The starting design was an 87-residue minibinder that rested a loop and its third helix against a bacterial BolA family transcriptional regulator.

Target sequence: MFPLFDEVKDLITTELKDAKVIVSDLTGGGDHLGLMIVSDEFKGKMLLQQHRMVMDILTNKFKEDLHAVQLKTLTFEQAEKQGIALD

Starting binder sequence: SSLEEEIENFINNPPINMPGEIKDPEAVYKEAYKLLLKVAKRVLKNASPSESDKEIVRRVKRRGRKVIEKLIEKELEKINAAALAAQ

The two are predicted to dock like this:
């Protein structure tokens, strides 16, 4: 696992304290980062707002090195309904 | 490498933060290509004779990224609107 993946996970859980973060390497080449973030901080927000929350966090820390990120955001209720295992 | 090569590389491989909620990402990539081609043509048409190739490429990339952000925002708005209508 690249140190970048751990840094991204740590940063997100620092800013969204209840977050469960799943990081994946979408291409296997280390150039496409996939993020699934489950947090109840997303409740009551539109999907665009949820994505902006996360992208703002990432841009503040990784300005130059943030290339392409595939992002999915969910509340815990949504994750449960979709059968997503968080453990 | 030439001005045309740098612009073609960007248009064909843009760094897109593709939301995981999008069901048909290929359609979005195809639309992005069309929009970026239009951006490049407009920038080249309006380029000053005094501008360097680097300045022109930088402007294509800057404006291209903004156009892609708007495309992604519209796609997220469509998904959110569909979810609200289903409630």
């Amino acid at each position: 696992m690249f140190p970048l993946f751990d840094e991204v996970k740590d940063l997100i859980t620092t800013e969204l304290k209840d977050a469960k973060v799943i990081v994946s390497d979408l291409t296997g080449g280390g150039d496409h980062l996939g993020l699934m973030i489950v947090s109840d901080e997303f409740k009551g927000k539109m999907l665009l707002q949820q994505h902006r929350m996360v992208m703002d966090i990432l841009t503040n820390k990784f300005k130059e090195d943030l290339h392409a990120v595939q992002l999915k955001t969910l509340t815990f209720e949504q994750a449960e309904k979709q059968g997503i295992a968080l453990d | 490498s030439s001005l045309e090569e740098e612009i073609e590389n960007f248009i064909n491989n843009p760094p897109i933060n593709m939301p995981g909620e999008i069901k048909d990402p290929e359609a979005v990539y195809k639309e992005a290509y069309k929009l970026l081609l239009k951006v490049a043509k407009r920038v080249l048409k309006n380029a000053s004779p005094s501008e360097s190739d680097k300045e022109i490429v930088r402007r294509v990339k800057r404006r291209g990224r903004k156009v892609i952000e708007k495309l992604i925002e519209k796609e997220l708005e469509k998904i959110n609107a569909a979810a609200l209508a289903a409630q």

In the binder's loop, Pro15 lay against target His67 and Pro19 against target His51, while Asn17 and Gly20 hydrogen-bonded to the backbone of a target strand at Val69 and Leu71, respectively. Binder Glu21 touched target Leu47 and Lys72 and hydrogen-bonded to His51 and the Thr73 backbone. From the binder's third helix, Glu73, Leu76, Ile79 and Asn80 covered a patch formed by target Met46, Leu47, Leu48, His51 and Arg52. All structures and effects described here were computed, and none was confirmed by experiment.

N17D/L76M, compared with the starting design, was predicted to reduce affinity sharply. Binder Asn17 had bonded to the target Val69 backbone, and binder Leu76 had nestled against target Leu47, Leu48 and His51. The variant could not be placed reliably. Aspartate lacks the hydrogen-bond donor of asparagine and methionine is more flexible than leucine, so either substitution may have been responsible.

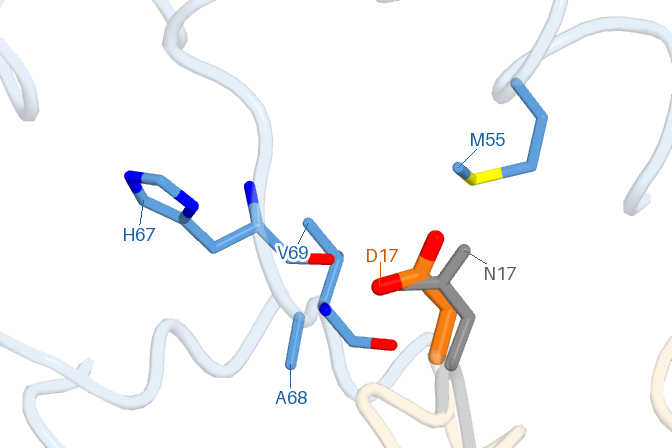
N17D is overlaid on the earlier pose, with the old side chain gray, the new one orange and target Met55, His67, Ala68 and Val69 blue. Here and below, any dashes link polar atoms that lie close in one sampled model; some don't hold up in repeat predictions, and the text doesn't count them.

Applied to the same binder, G20R/E73M was predicted to be highly detrimental to binding. No dependable pose emerged. Methionine could not retain the salt bridge from binder Glu73 to target Arg52, and arginine at binder position 20 would bring positive charge near target Lys72, although the effects were not separable.

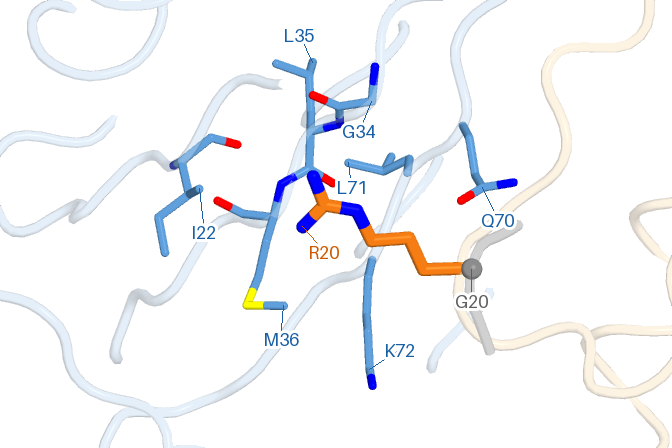
G20R is overlaid on the earlier pose near target residues including Gln70, Leu71 and Lys72.

The G20E variant was expected to bind worse than the starting design. Binder Gly20 had paired with target Leu71 through its main chain, which glutamate can in principle also do. The modelled placement was uncertain, leaving the decline unexplained.

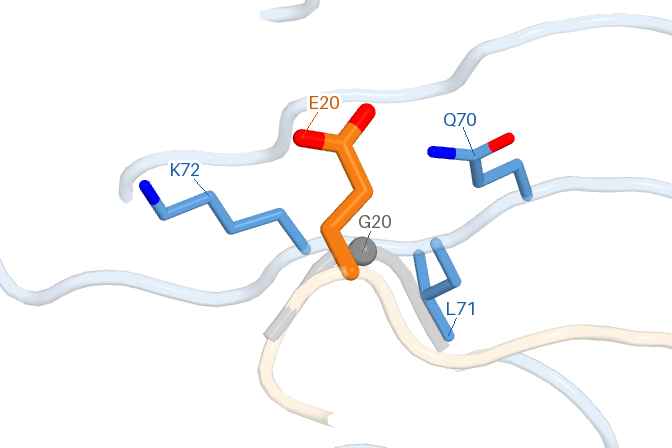
G20E is shown beside target Gln70, Leu71 and Lys72.

I16Y/G20A was predicted to lower affinity relative to the starting design. Binder Ile16 had only grazed target Ala68, in the same loop as Gly20. Both substitutions added bulk beside the target strand, but without a trustworthy pose this variant alone implicated neither.

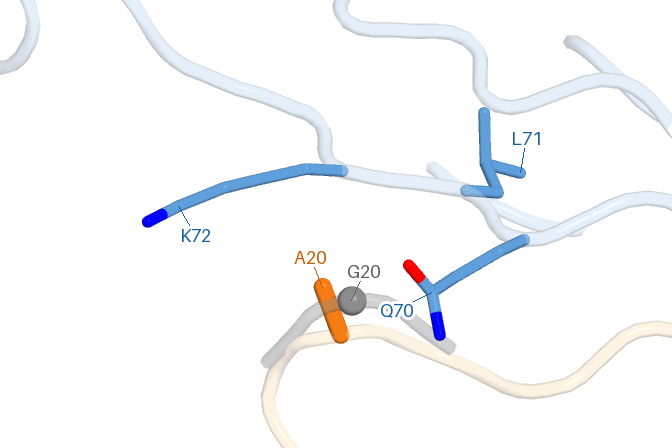
The G20A substitution of this pair is shown with target Gln70, Leu71 and Lys72.

In the starting binder, M18Y was computed to be strongly unfavorable for binding. Binder Met18 had made only glancing contact with target Val69, Gln70 and Leu71, yet the variant had no well-defined binding mode. A rigid aromatic ring may have suited this loop less than a flexible chain did.

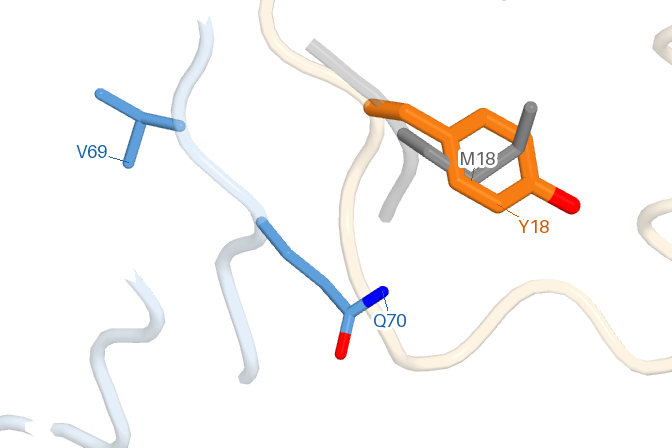
M18Y is superimposed on the earlier pose beside target Val69 and Gln70.

The G20A variant was predicted to bind about as well as the starting design, which remained the incumbent. Binder Ala20 kept the main-chain bond to target Leu71 and added contact with Gln70 and Lys72, to no evident benefit. Glycine was thus dispensable, which pointed to the tyrosine as the likely liability in I16Y/G20A.

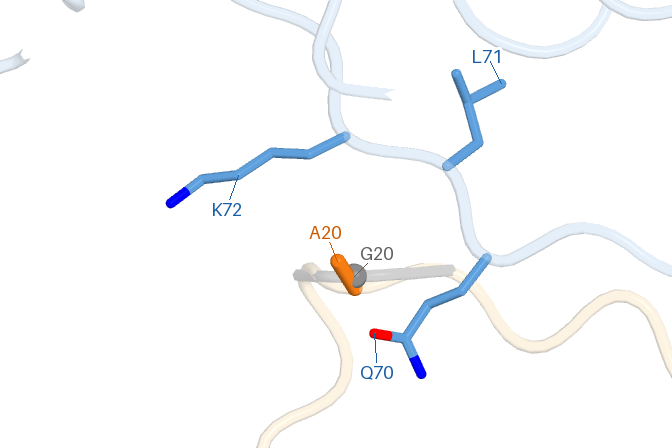
G20A alone is shown with target Gln70, Leu71 and Lys72.

G20E/N80D, compared with the incumbent, was predicted to enhance affinity greatly, and both substitutions were carried forward. Binder Asn80 had hydrogen-bonded to the target Leu47 backbone; Asp80 also reached that of Leu48, while still resting on Met46 and Leu47. These leucines begin a target helix, where exposed backbone NH groups would be expected to welcome a carboxylate. Binder Glu20 kept the bond to target Leu71 and lay along Gln70 to Lys72, and binder Met18 gained a main-chain bond to Leu71. Because G20E alone had been unfavorable, the gain appeared to depend on Asp80, possibly in cooperation with Glu20.

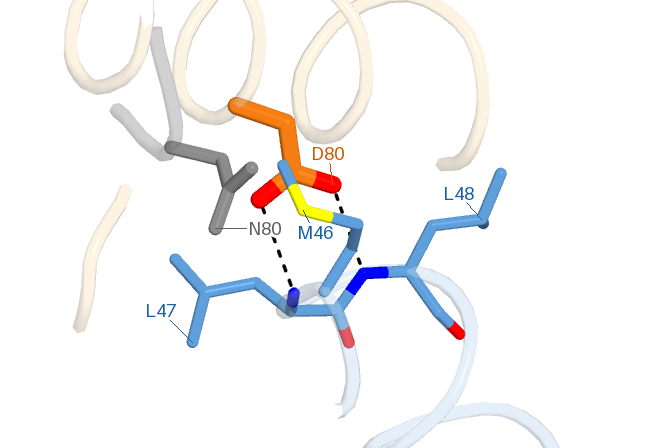
N80D is shown with target Met46, Leu47 and Leu48.

Applied to this new incumbent, E73D/D80F was predicted to be severely detrimental to binding, and no reliable complex was obtained. Shortening binder Glu73 may have strained its salt bridge to target Arg52, while phenylalanine at binder position 80 could not accept hydrogen bonds from the target backbone.

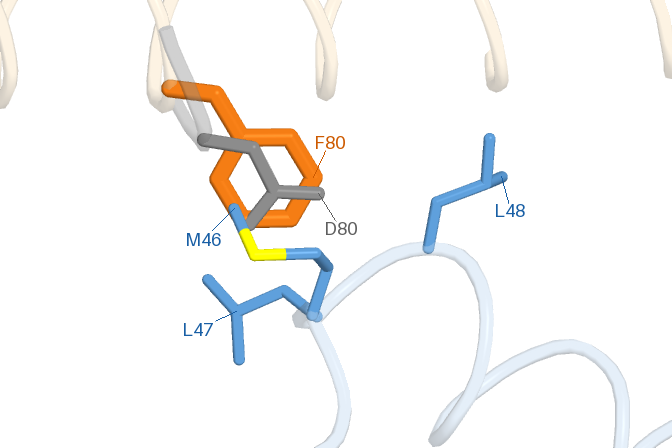
D80F is overlaid on the earlier pose beside target Met46, Leu47 and Leu48.

The E77S variant was modelled as binding worse than the incumbent. Glu77, on the binder's third helix, had leaned on target Leu48, which serine scarcely reached. The lost packing, or the lower helix propensity of serine, could account for the decline.

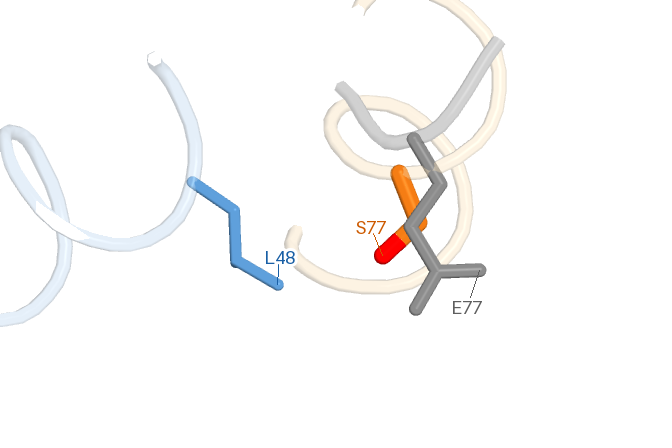
E77S is shown beside target Leu48.

D80V was predicted to reduce affinity markedly against the incumbent. The variant's position on the target was unresolved. Valine offers no acceptor for the backbone NH groups of target Leu47 and Leu48, and its nonpolar surface apparently could not compensate.

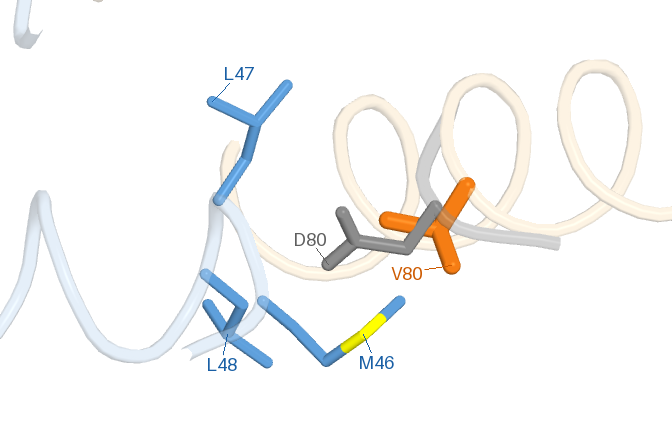
D80V is superimposed on the earlier pose with target Met46, Leu47 and Leu48.

Introduced into the incumbent, D80Y was expected to be very damaging to binding and likewise gave no credible pose. Tyrosine can form hydrogen bonds, but its hydroxyl sits beyond a large ring, probably too far out to cap the target helix as binder Asp80 did.

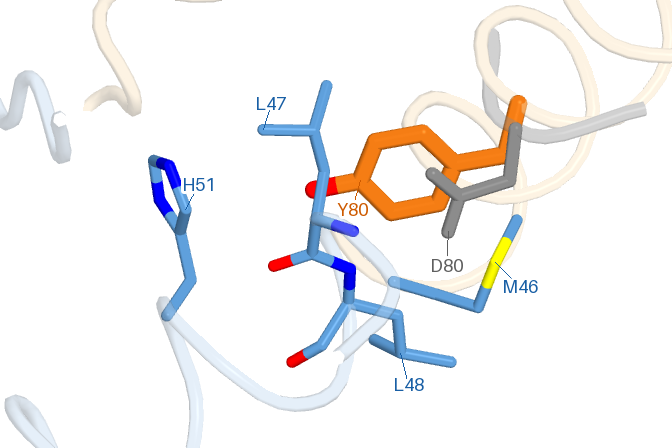
D80Y is overlaid on the earlier pose with target Met46, Leu47, Leu48 and His51.

The E21W variant was predicted to bind better and became the incumbent. Binder Trp21 kept the contact with target Leu47 and reached Leu74, but gave up the hydrogen bond to His51. Binder Glu69 now bonded to that histidine, and binder Arg65 engaged target Phe62 and the His67 backbone. The benefit may have come from removing a charge beside Leu47, from the wider involvement of the third helix, or both.

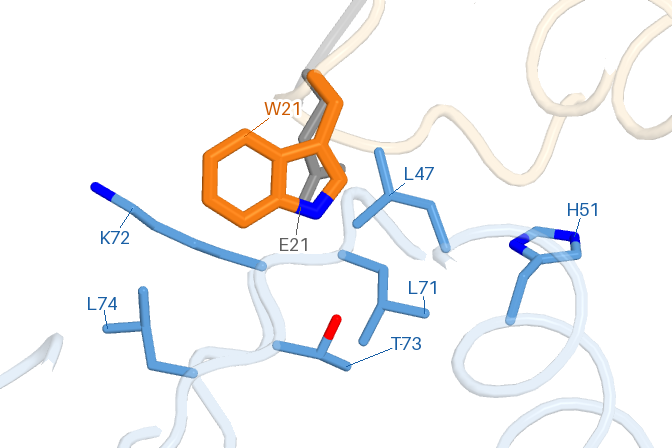
E21W is shown with target Leu47, His51 and Leu71 through Leu74.

W21Q, compared with that incumbent, was predicted to enhance affinity further and was retained. Binder Gln21 touched target Leu47 but no longer Leu74, so the contacts did not explain the gain. Together, the residues tried here suggested that neutrality mattered more than aromatic bulk.

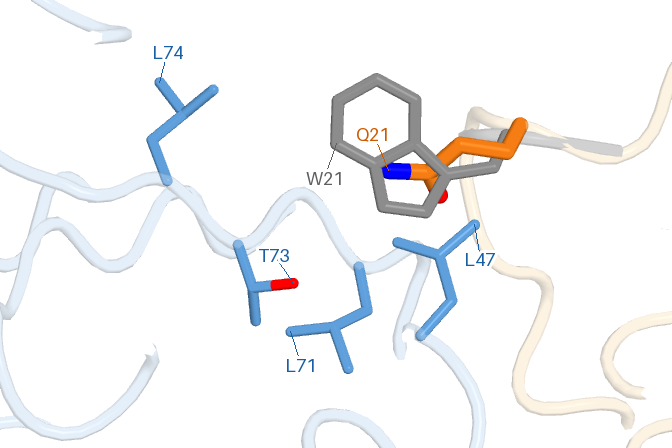
W21Q is shown with target Leu47, Leu71, Thr73 and Leu74.

Applied to the Gln21 binder, E20P was predicted to be detrimental to binding. Binder Glu20 by then formed a salt bridge with target Lys72 as well as its main-chain bond to Leu71. Proline, having neither a charge nor a backbone NH, lost both. Binder Met18 also lost its backbone bonds to target Val69 and Leu71, suggesting that the disruption spread along the loop.

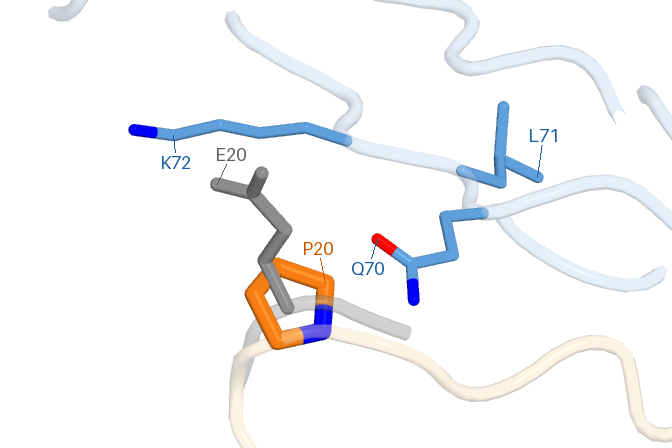
E20P is shown beside target Gln70, Leu71 and Lys72.

The E73L variant was computed to bind far worse than the incumbent. Binder Leu73 still lay against target Leu48 and Arg52 but could not form the salt bridge, implying that charge was important here. Contacts from binder Asn13, Arg65 and Glu69 to target His67, Phe62 and Met55, respectively, also disappeared.

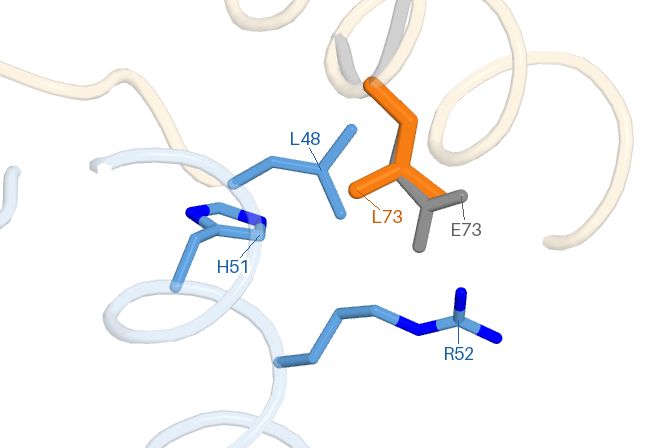
E73L is shown with target Leu48, His51 and Arg52.

I72E/E77K was predicted to weaken affinity greatly relative to the incumbent. Binder Ile72 had rested against target His51, which Glu72 hardly met, whereas binder Lys77 preserved the contact with target Leu48. Binder Pro19 shifted from target His51 to Leu47, and binder Arg65 released target Phe62 and His67. Lost nonpolar cover over His51 was a plausible cause, but the charge reversal could also have contributed.

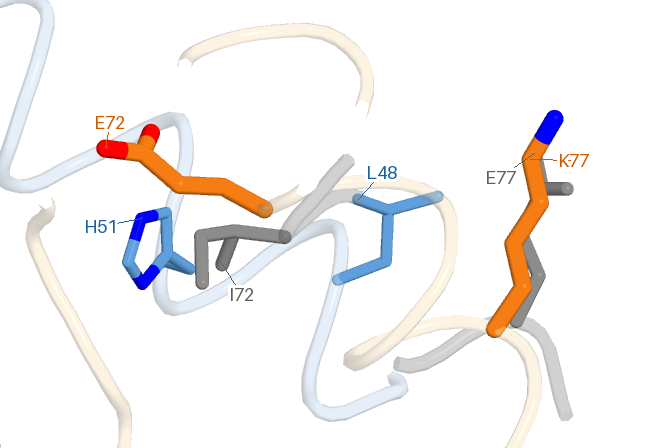
I72E/E77K is shown with target Leu48 and His51.

In the incumbent, I16Y was predicted to be highly unfavorable for binding. Binder Ile16 had only brushed target Ala68 and Val69. Tyr16 gained a main-chain bond to Val69, but binder Asn13 lost its hold on target His67, and binder Arg65 its contact with target Phe62. The ring may have displaced the loop, consistent with the earlier I16Y/G20A result.

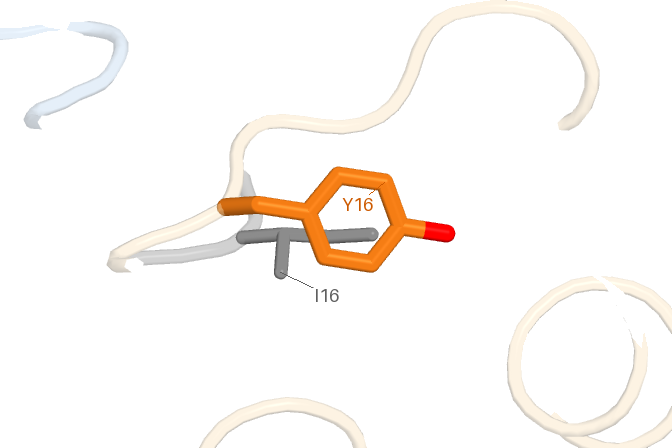
I16Y is shown with no target residue close enough to be drawn.

The best design overall carried G20E/E21Q/N80D. It had a confidently modelled interface and was predicted to bind far better than the starting design.

Final binder sequence: SSLEEEIENFINNPPINMPEQIKDPEAVYKEAYKLLLKVAKRVLKNASPSESDKEIVRRVKRRGRKVIEKLIEKELEKIDAAALAAQ

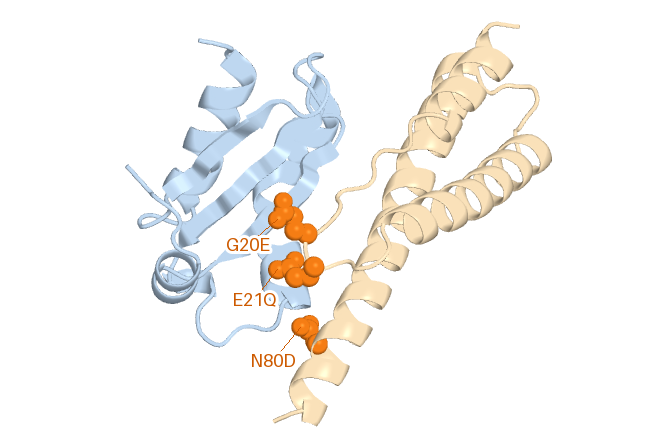
The final complex is shown with the target pale blue, the binder pale orange and the side chains that differ from the start as orange spheres.

The predictions favored a binder that paired a loop with the target's Val69 to Lys72 strand and laid a helix across its Leu47 to Met55 surface. On the binder helix, they favored aspartate at position 80 to cap the backbone of target Leu47 and Leu48, glutamate at 73 to pair with target Arg52, and a side chain at 77 long enough to reach target Leu48. Nonpolar binder Ile72 and Leu76 beside target His51 also seemed worth keeping, though neither was varied alone. In the binder loop, they favored backbone hydrogen bonding at 18 and 20, with Glu20 facing target Lys72 when Asp80 was present, and neutral glutamine at 21. The binder substitutions to avoid were proline at 20, tyrosine at 16 or 18, loss of the charge at 73, and valine or an aromatic residue at 80.